Researcher: The target is a bacterial HicB family antitoxin from a type II toxin-antitoxin system: MLTYKAMYKYFDDGIHAEVLDFPGVISCGANLDEARKMLASALVDMAETNLLHGEPLPIPDPNITDSEADLEELIII

The starting binder is an antibody Fv: VH: EVQLVQSGAEVKKPGSSVKVSCKASGGSLRDYSISWVRQAPGQGLEWMGGIFPIIGMTNYAQKFQGRVTITADESTSTAYMELSSLRSEDTAVYYCARGRFSLIFYLESWGQGTLVTVSS VL: NFMLTQPHSVSESPGKTVTISCTRSSGSIGNFFVYWYQQRPGSAPTTVIYRDKYRPSGVPDRFSGSIDSSSNSASLTISGLKTEDEADYYCQSADRWTLEIVFGGGTKLTVL

In silico complex, binder last:
Amino acid sequence: MLTYKAMYKYFDDGIHAEVLDFPGVISCGANLDEARKMLASALVDMAETNLLHGEPLPIPDPNITDSEADLEELIII
Amino acid sequence: EVQLVQSGAEVKKPGSSVKVSCKASGGSLRDYSISWVRQAPGQGLEWMGGIFPIIGMTNYAQKFQGRVTITADESTSTAYMELSSLRSEDTAVYYCARGRFSLIFYLESWGQGTLVTVSS
Amino acid sequence: NFMLTQPHSVSESPGKTVTISCTRSSGSIGNFFVYWYQQRPGSAPTTVIYRDKYRPSGVPDRFSGSIDSSSNSASLTISGLKTEDEADYYCQSADRWTLEIVFGGGTKLTVL
């Protein structure tokens, strides 16, 4: 079980979502609940791709943060 | 396996509009993004915009904002791109491409392309 | 916005190795995945590399991708060149905030 850091940034037409300590895990949603669900799906897909290619998952960084974020929270795989 | 099949070639006059369709066979649009990419004769690839049907969000390249409309009809598994106020420099092959929503920047599968010729 | 710059053309002999560069003008190339597409005349593009370095099923292992953070560039390397590799090659990345997809200008590979 790995815990990563999600970030969300609000825009007029939607929500940008990233996993800060898993580079390339990016998604979006029309609202926060959708952005959370889509980001979780993206995280699983990225992790499965790493495993399919025999690559390790990124090491979580519990201190990672991004000043552009409107909200940061833990996300579990 | 999902295949993307586009509508046929079109010849248009300057100032008119064109609407190109892109049908996903063998699957649903729910889990995919659809992008539109064009290529003028002898030129490179140019992204025009995309749609995420499950959430109804669209994203347009700044160059095409105001001239392009991208829509999707989940009931027919078909995406559409409409380009208005056509000019001769809009003559190009127009591709649809799909990516998984979880890989929103990856253009995993491409349609066969639709030639749009704009001539007077 | 940013640009991805590729050499306009490269050429090399069969059996040799070629590297096609893709340099990002602003923002770190390492923050977003790079994708590589091959396009033969009259055909739609197809993927040869996704997520910087992975090959889709069916792409020969002589195709490889890499990232060089110090030069802010990605590279597509094709070893053991074959005449069938003659095509146009495009790199692709994205803008973090606008989510716009950006292609490089394309590289024509000639195998002589």

Where does it sit, numbering each chain sequentially?

Modeller: The structures and outcomes here are all predictions, not measurements, and real binding may differ. Heavy-chain CDR-H3 lies against the target's helical M38, A42, D45 and M46, while CDR-H2 covers target C28 to A30 and E34. Light-chain CDR-L1 meets target G24, I26 and M46, and CDR-L2 follows the helix out to target E55. CDR-L3 reaches the target's strand residues K9, F11, H16 and E18, and its loop residues D66 and E68. This design is the first template, and any variant that improves on the template replaces it.

Researcher: Is the light-chain F32->D variant predicted to bind worse than the template?

Modeller: No, they're comparable, so the template stays. The CDR-L1 phenylalanine rests on target I26, whereas aspartate finds no lasting partner. Salt bridges to target D45 and D66 also go, but light-chain R96 settles against target H16 and I26, which may compensate.

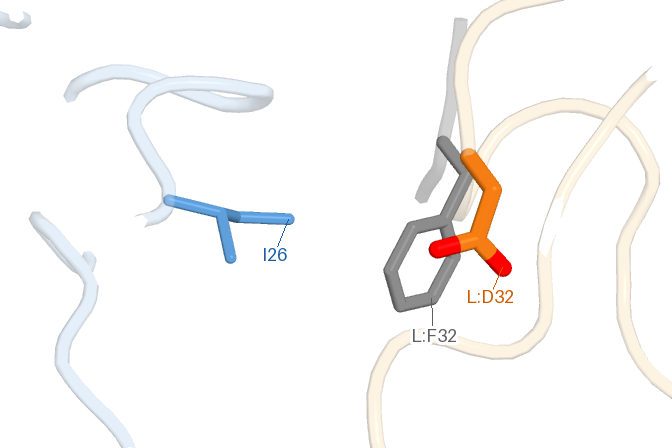
Light-chain F32->D beside target I26, with the old side chain gray, the new one orange and target residues blue. Dashes in these pictures mark polar contacts in a single prediction; the text goes by what most predictions agree on, which may be fewer bonds.

Researcher: What does heavy-chain M57->H / light-chain W97->D do to predicted affinity?

Modeller: It lowers it sharply. In the template, heavy-chain M57 covers target C28 to A30, and light-chain W97 lies across target K9, F11, H16 and E68. The variant cannot be placed reliably. Trading a broad ring for an acid near target E68 is a plausible cause, though the two changes aren't separated.

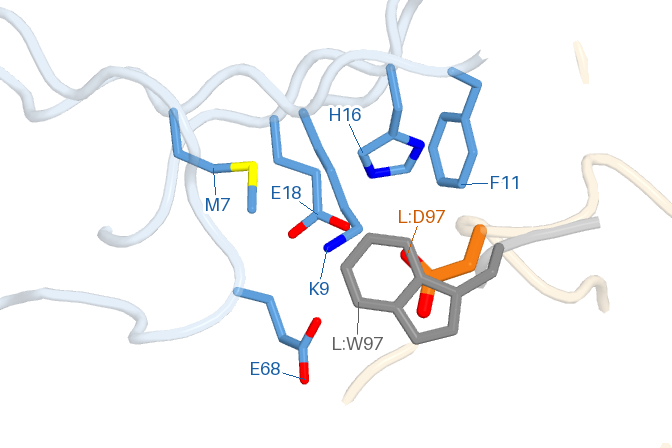
Light-chain W97->D, laid onto the template's pose, with target M7, K9, F11, H16, E18 and E68.

Researcher: Tell me whether heavy-chain F101->T / heavy-chain S102->I / light-chain Y54->T improves computed affinity.

Modeller: No, it drops steeply, and the binding mode becomes uncertain. The changes remove an aromatic ring from target M38, a hydroxyl bonded to target D45, and another ring from target T49, H53 and E55. Any of those losses could matter.

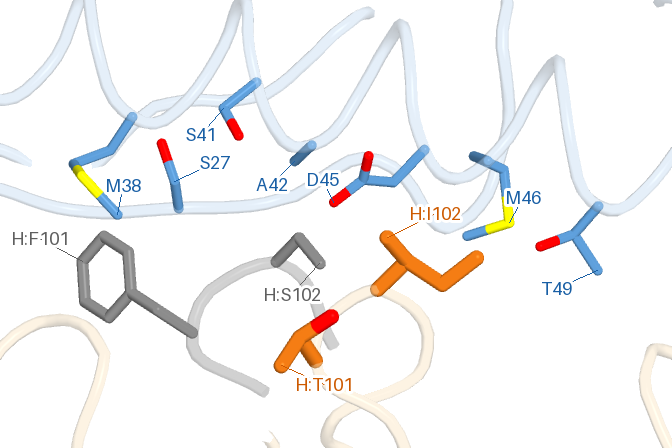
Heavy-chain F101->T / S102->I near target M38, S41, A42 and D45.

Researcher: Does heavy-chain F101->Y disrupt the modelled association?

Modeller: No, it is essentially unaffected, and the change isn't kept. Both rings rest on target M38 from CDR-H3, and the added hydroxyl picks up no new partner.

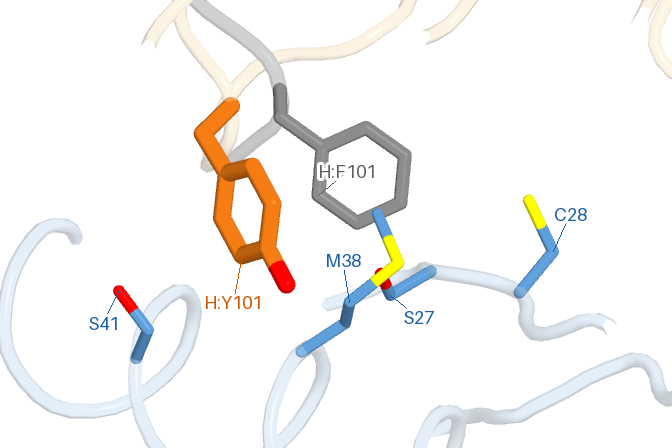
Heavy-chain F101->Y with target S27, C28, M38 and S41.

Researcher: Is the target expected to be bound less tightly after heavy-chain F52->V / light-chain R96->Y / light-chain W97->L?

Modeller: Yes, much less tightly, with no dependable pose. In the template, heavy-chain F52 touches target C28, light-chain R96 forms salt bridges with target E18 and D66, and light-chain W97 covers the strands. Losing the charge while shrinking two aromatic side chains probably removes too much support.

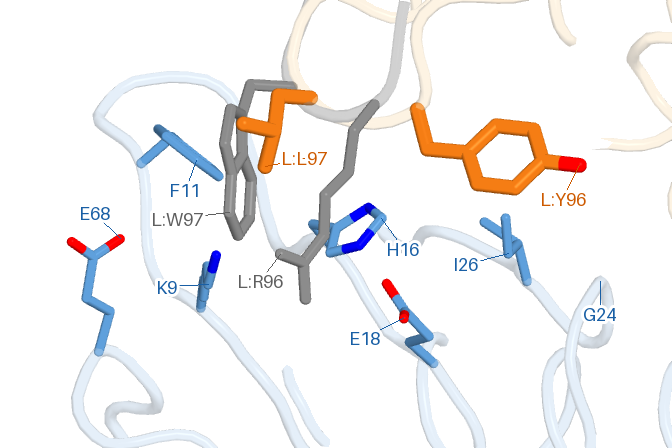
Light-chain R96->Y / W97->L near target K9, F11, H16, E18 and E68.

Researcher: Is light-chain R96->N alone worse than the template in predicted binding?

Modeller: Yes, far worse, and no reliable arrangement emerges. Asparagine is polar, but short and neutral, so it cannot reproduce the salt bridges to target E18 and D66. That suggests this acidic patch needs a long, positive side chain.

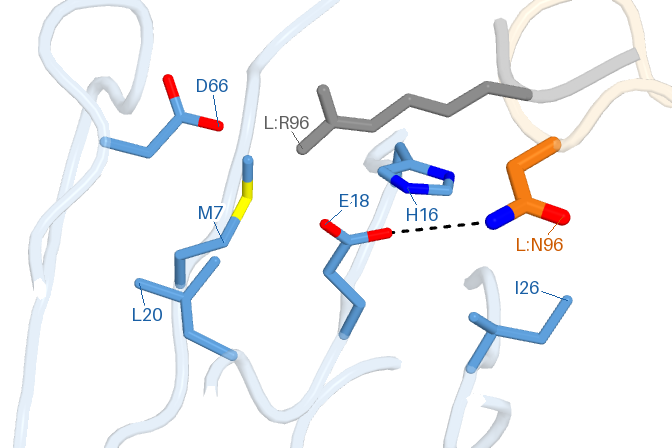
Light-chain R96->N with target H16, E18 and D66.

Researcher: How does light-chain W97->K affect computed affinity?

Modeller: It lowers it greatly, leaving the pose unresolved. Lysine could in principle pair with target E68, but it brings positive charge near target K9 and offers no flat face to target F11 and H16. The tryptophan's broad packing surface seems to be what counts.

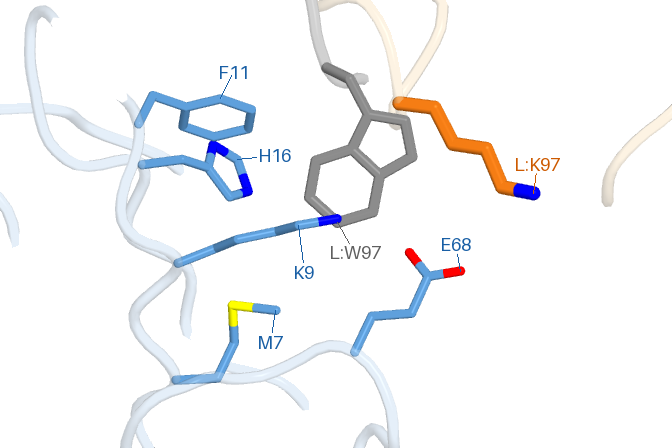
Light-chain W97->K among target M7, K9, F11, H16 and E68.

Researcher: Does heavy-chain I55->E / light-chain W97->F improve predicted affinity?

Modeller: No, it drops. Heavy-chain I55 leans on target E34 from CDR-H2, and glutamate keeps that contact while putting two negative charges together. The light-chain phenylalanine reaches the same target residues as tryptophan, with a smaller ring. Repulsion, reduced surface or both could be responsible.

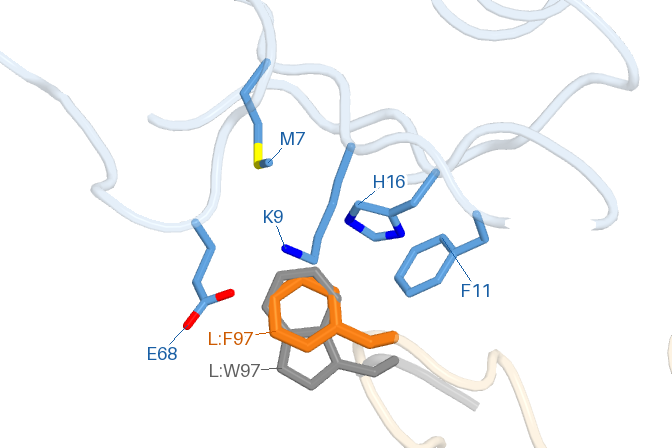
Light-chain W97->F against target K9, F11, H16 and E68.

Researcher: Is heavy-chain F101->H / S102->T expected to disrupt association?

Modeller: No, it promotes it, and this variant becomes the template. Histidine keeps the contact with target M38. Threonine preserves serine's hydrogen bond to target D45 and its packing there and on A42, and also reaches target S41. Light-chain K53 gains packing against target E55 too. Threonine's extra methyl may fit the helix more snugly, but neither change is seen alone.

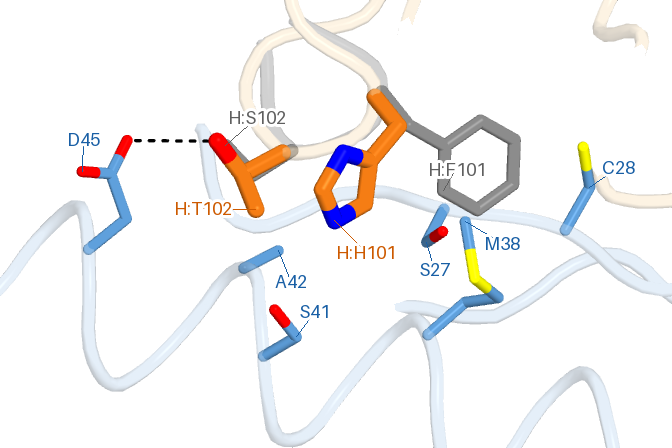
Heavy-chain F101->H / S102->T beside target M38, S41, A42 and D45.

Researcher: Will modelled binding be less tight after heavy-chain M57->L / light-chain R96->K / light-chain W97->A?

Modeller: Yes, far less tight. Leucine keeps target C28 but loses G29 and A30. Lysine pairs with target E18 but not D66, and alanine gives up the tryptophan's hold on the strands. Keeping a positive charge in CDR-L3 is apparently not enough amid these losses.

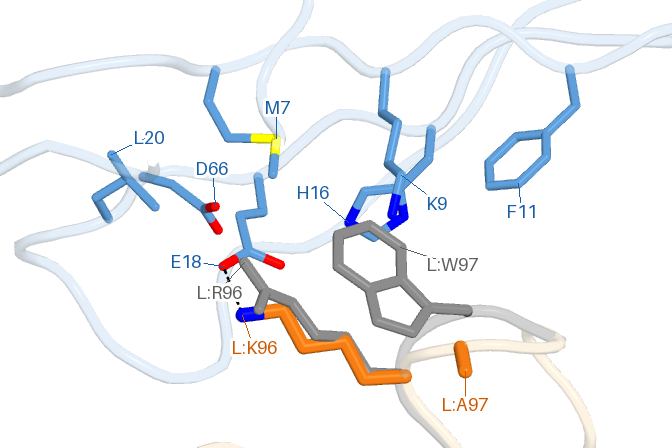
Light-chain R96->K / W97->A with target K9, F11, H16, E18 and D66.

Researcher: Is the light-chain R96->G variant predicted to be a worse binder than the template?

Modeller: Yes, far worse, with no trustworthy pose. Glycine has no side chain to offer target E18 and D66, and may also loosen the loop. Since asparagine fares similarly, the missing salt bridges are the simplest shared explanation.

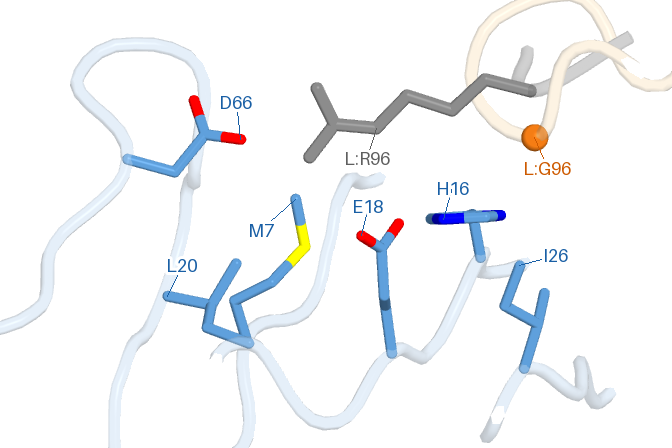
Light-chain R96->G near target H16, E18, L20 and D66.

Researcher: What does light-chain F33->W do to expected affinity?

Modeller: It raises it, giving a new template. This CDR-L1 position sits between loop residue G24 and helix residue M46 of the target. Tryptophan keeps both contacts and extends to target F22, so the larger ring probably covers more of this mostly nonpolar surface.

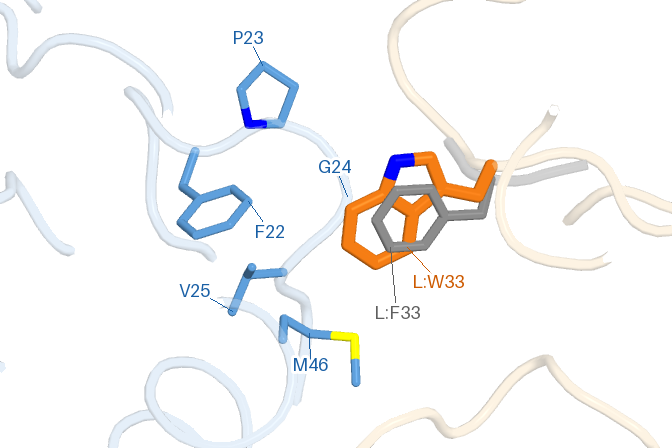
Light-chain F33->W with target F22, P23, G24, V25 and M46.

Researcher: Tell me whether heavy-chain I104->P / light-chain W33->F improves modelled affinity.

Modeller: No, it falls a long way. Going back to phenylalanine gives up target F22 and undoes the previous gain. Heavy-chain I104 only grazes target I26 and S27, and proline grazes just I26. That small difference explains little, though proline might also strain the CDR-H3 backbone.

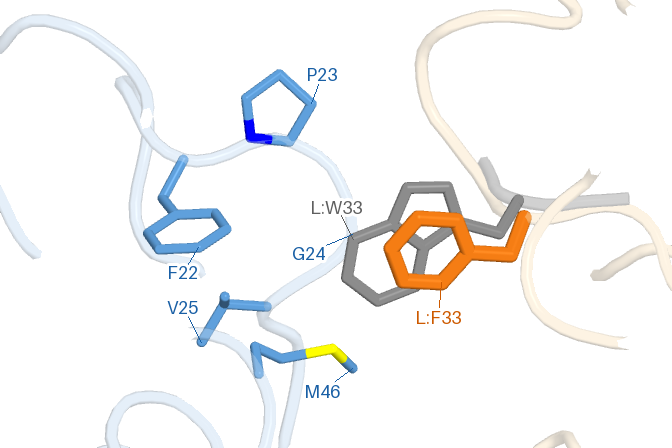
Light-chain W33->F beside target F22, G24 and M46.

Researcher: Does heavy-chain M57->I / heavy-chain F105->Y / light-chain F32->M disrupt the predicted association?

Modeller: No, it strengthens it, and all three changes enter the template. Isoleucine keeps target G29 while losing C28. Tyrosine exchanges packing on target I26 for a hydrogen bond to the backbone of target G24, and methionine maintains the light-chain contact with target I26. Nearby, light-chain W33 gains target P23 and V25, and heavy-chain I104 gains target S27. A closer fit around this target loop may explain the result, without singling out one change.

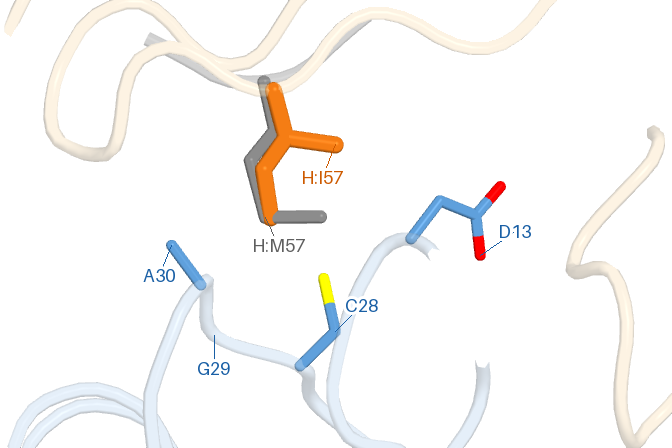
Heavy-chain M57->I near target D13, C28, G29 and A30.

Researcher: Is the target predicted to be held less tightly after heavy-chain T102->N / light-chain R55->W?

Modeller: Yes, less tightly. Asparagine keeps the hydrogen bond to target D45 and adds bonds to target S41 and S27. However, it no longer packs against D45, and heavy-chain I54, L103 and I104 lose their packing on target M38, M46 and S27, respectively. Light-chain position 55 only brushes target H53 either way. The lost packing may outweigh the extra hydrogen bonds.

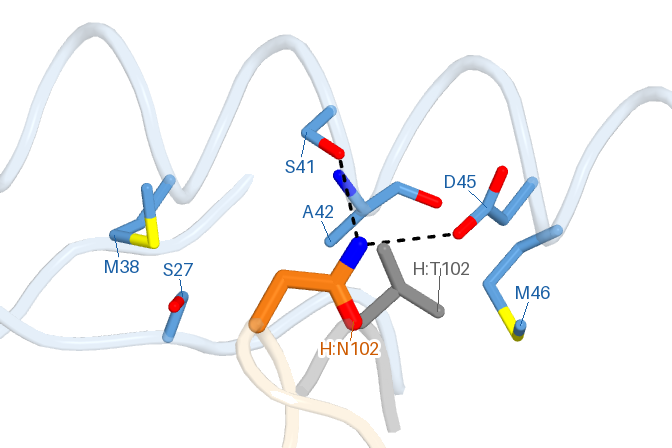
Heavy-chain T102->N with target S27, M38, S41, A42 and D45.

Researcher: Is heavy-chain I55->F / heavy-chain I57->M / light-chain W33->F worse than the template in computed binding?

Modeller: Yes, far worse. Heavy-chain F55 keeps the isoleucine's partners, target C28, E34 and M38, while methionine shifts from target G29 to C28. Light-chain F33 loses target P23 and V25. The hydrogen bonds from heavy-chain Y105 to target G24 and from light-chain Y50 to target H53 also disappear. The smaller light-chain ring probably contributes, given the earlier single change there.

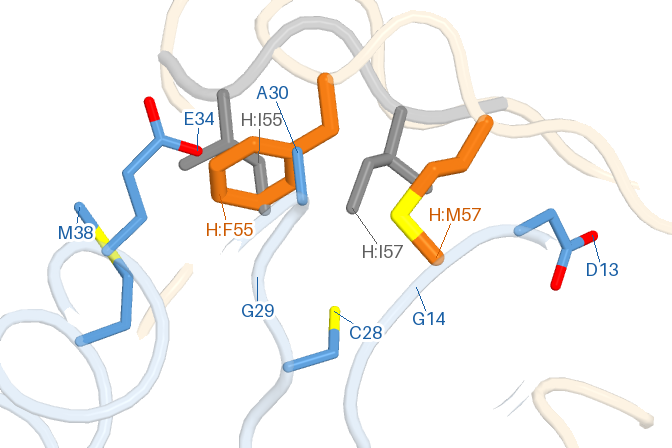
Heavy-chain I55->F / I57->M near target C28, G29, E34 and M38.

Researcher: What does heavy-chain I57->A / heavy-chain R100->E / light-chain L99->I do to predicted affinity?

Modeller: It lowers it. Alanine no longer reaches target G29, and glutamate forfeits the arginine's salt bridge to target D45. Light-chain position 99 only skims the target near I26 in either form, so the heavy-chain losses are the likelier causes.

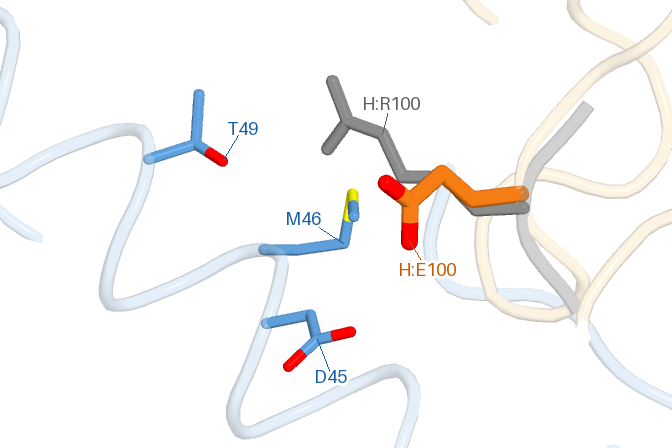
Heavy-chain R100->E with target D45, M46 and T49.

Researcher: Does light-chain N31->H improve expected affinity?

Modeller: No, it holds steady, and the template is retained. Asparagine makes only glancing contact with target G24 and I26. Histidine forms a hydrogen bond to target E18, but heavy-chain Y105 loses its bond to target G24, so the two effects may cancel.

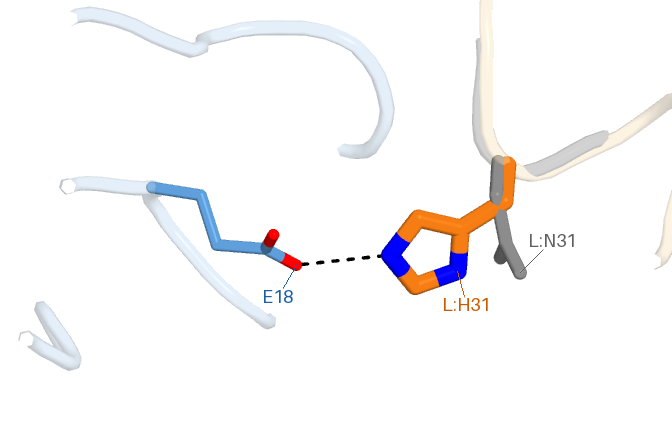
Light-chain N31->H beside target E18.

Researcher: Which design comes out best overall?

Modeller: The one carrying heavy-chain M57->I / F101->H / S102->T / F105->Y and light-chain F32->M / F33->W. It is predicted to bind far better than the starting design, with a confidently modelled interface.

Its sequence is: VH: EVQLVQSGAEVKKPGSSVKVSCKASGGSLRDYSISWVRQAPGQGLEWMGGIFPIIGITNYAQKFQGRVTITADESTSTAYMELSSLRSEDTAVYYCARGRHTLIYYLESWGQGTLVTVSS VL: NFMLTQPHSVSESPGKTVTISCTRSSGSIGNMWVYWYQQRPGSAPTTVIYRDKYRPSGVPDRFSGSIDSSSNSASLTISGLKTEDEADYYCQSADRWTLEIVFGGGTKLTVL

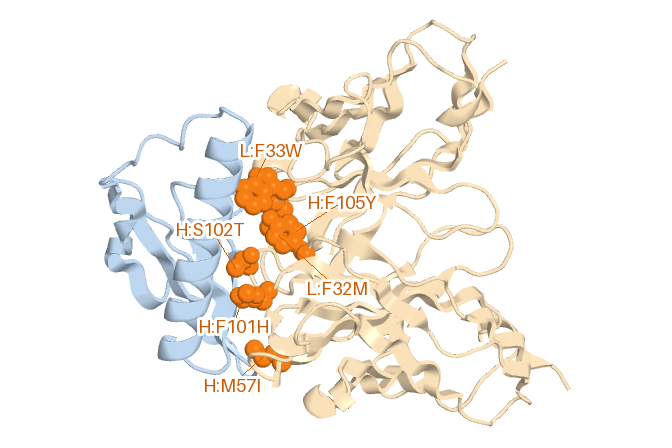
The whole final complex, with the target pale blue, the binder pale orange and side chains that differ from the start as orange spheres.

Researcher: What does this target want from a binder?

Modeller: The clearest predicted preferences come from single changes. They favor arginine at light-chain 96 to bridge target E18 and D66, tryptophan at light-chain 97 to cover the strands, and tryptophan at light-chain 33 to span the target's G24 loop and M46.

Along the target's helix, the predictions favor heavy-chain R100 opposite target D45, a ring at heavy-chain 101 on target M38, and a small hydroxyl-bearing residue such as threonine at heavy-chain 102. They also favor heavy-chain Y105 bonding to the target backbone, and nonpolar side chains at heavy-chain 55 and 57. These preferences rest mostly on combined changes and are less certain. Light-chain 31 and 32 appear more tolerant.

The predictions argue against removing the charge at light-chain 96 or shrinking either tryptophan. More tentatively, they disfavor acids facing target E34 or D45, proline at heavy-chain 104, and extra hydrogen bonds along the helix that come at the cost of packing.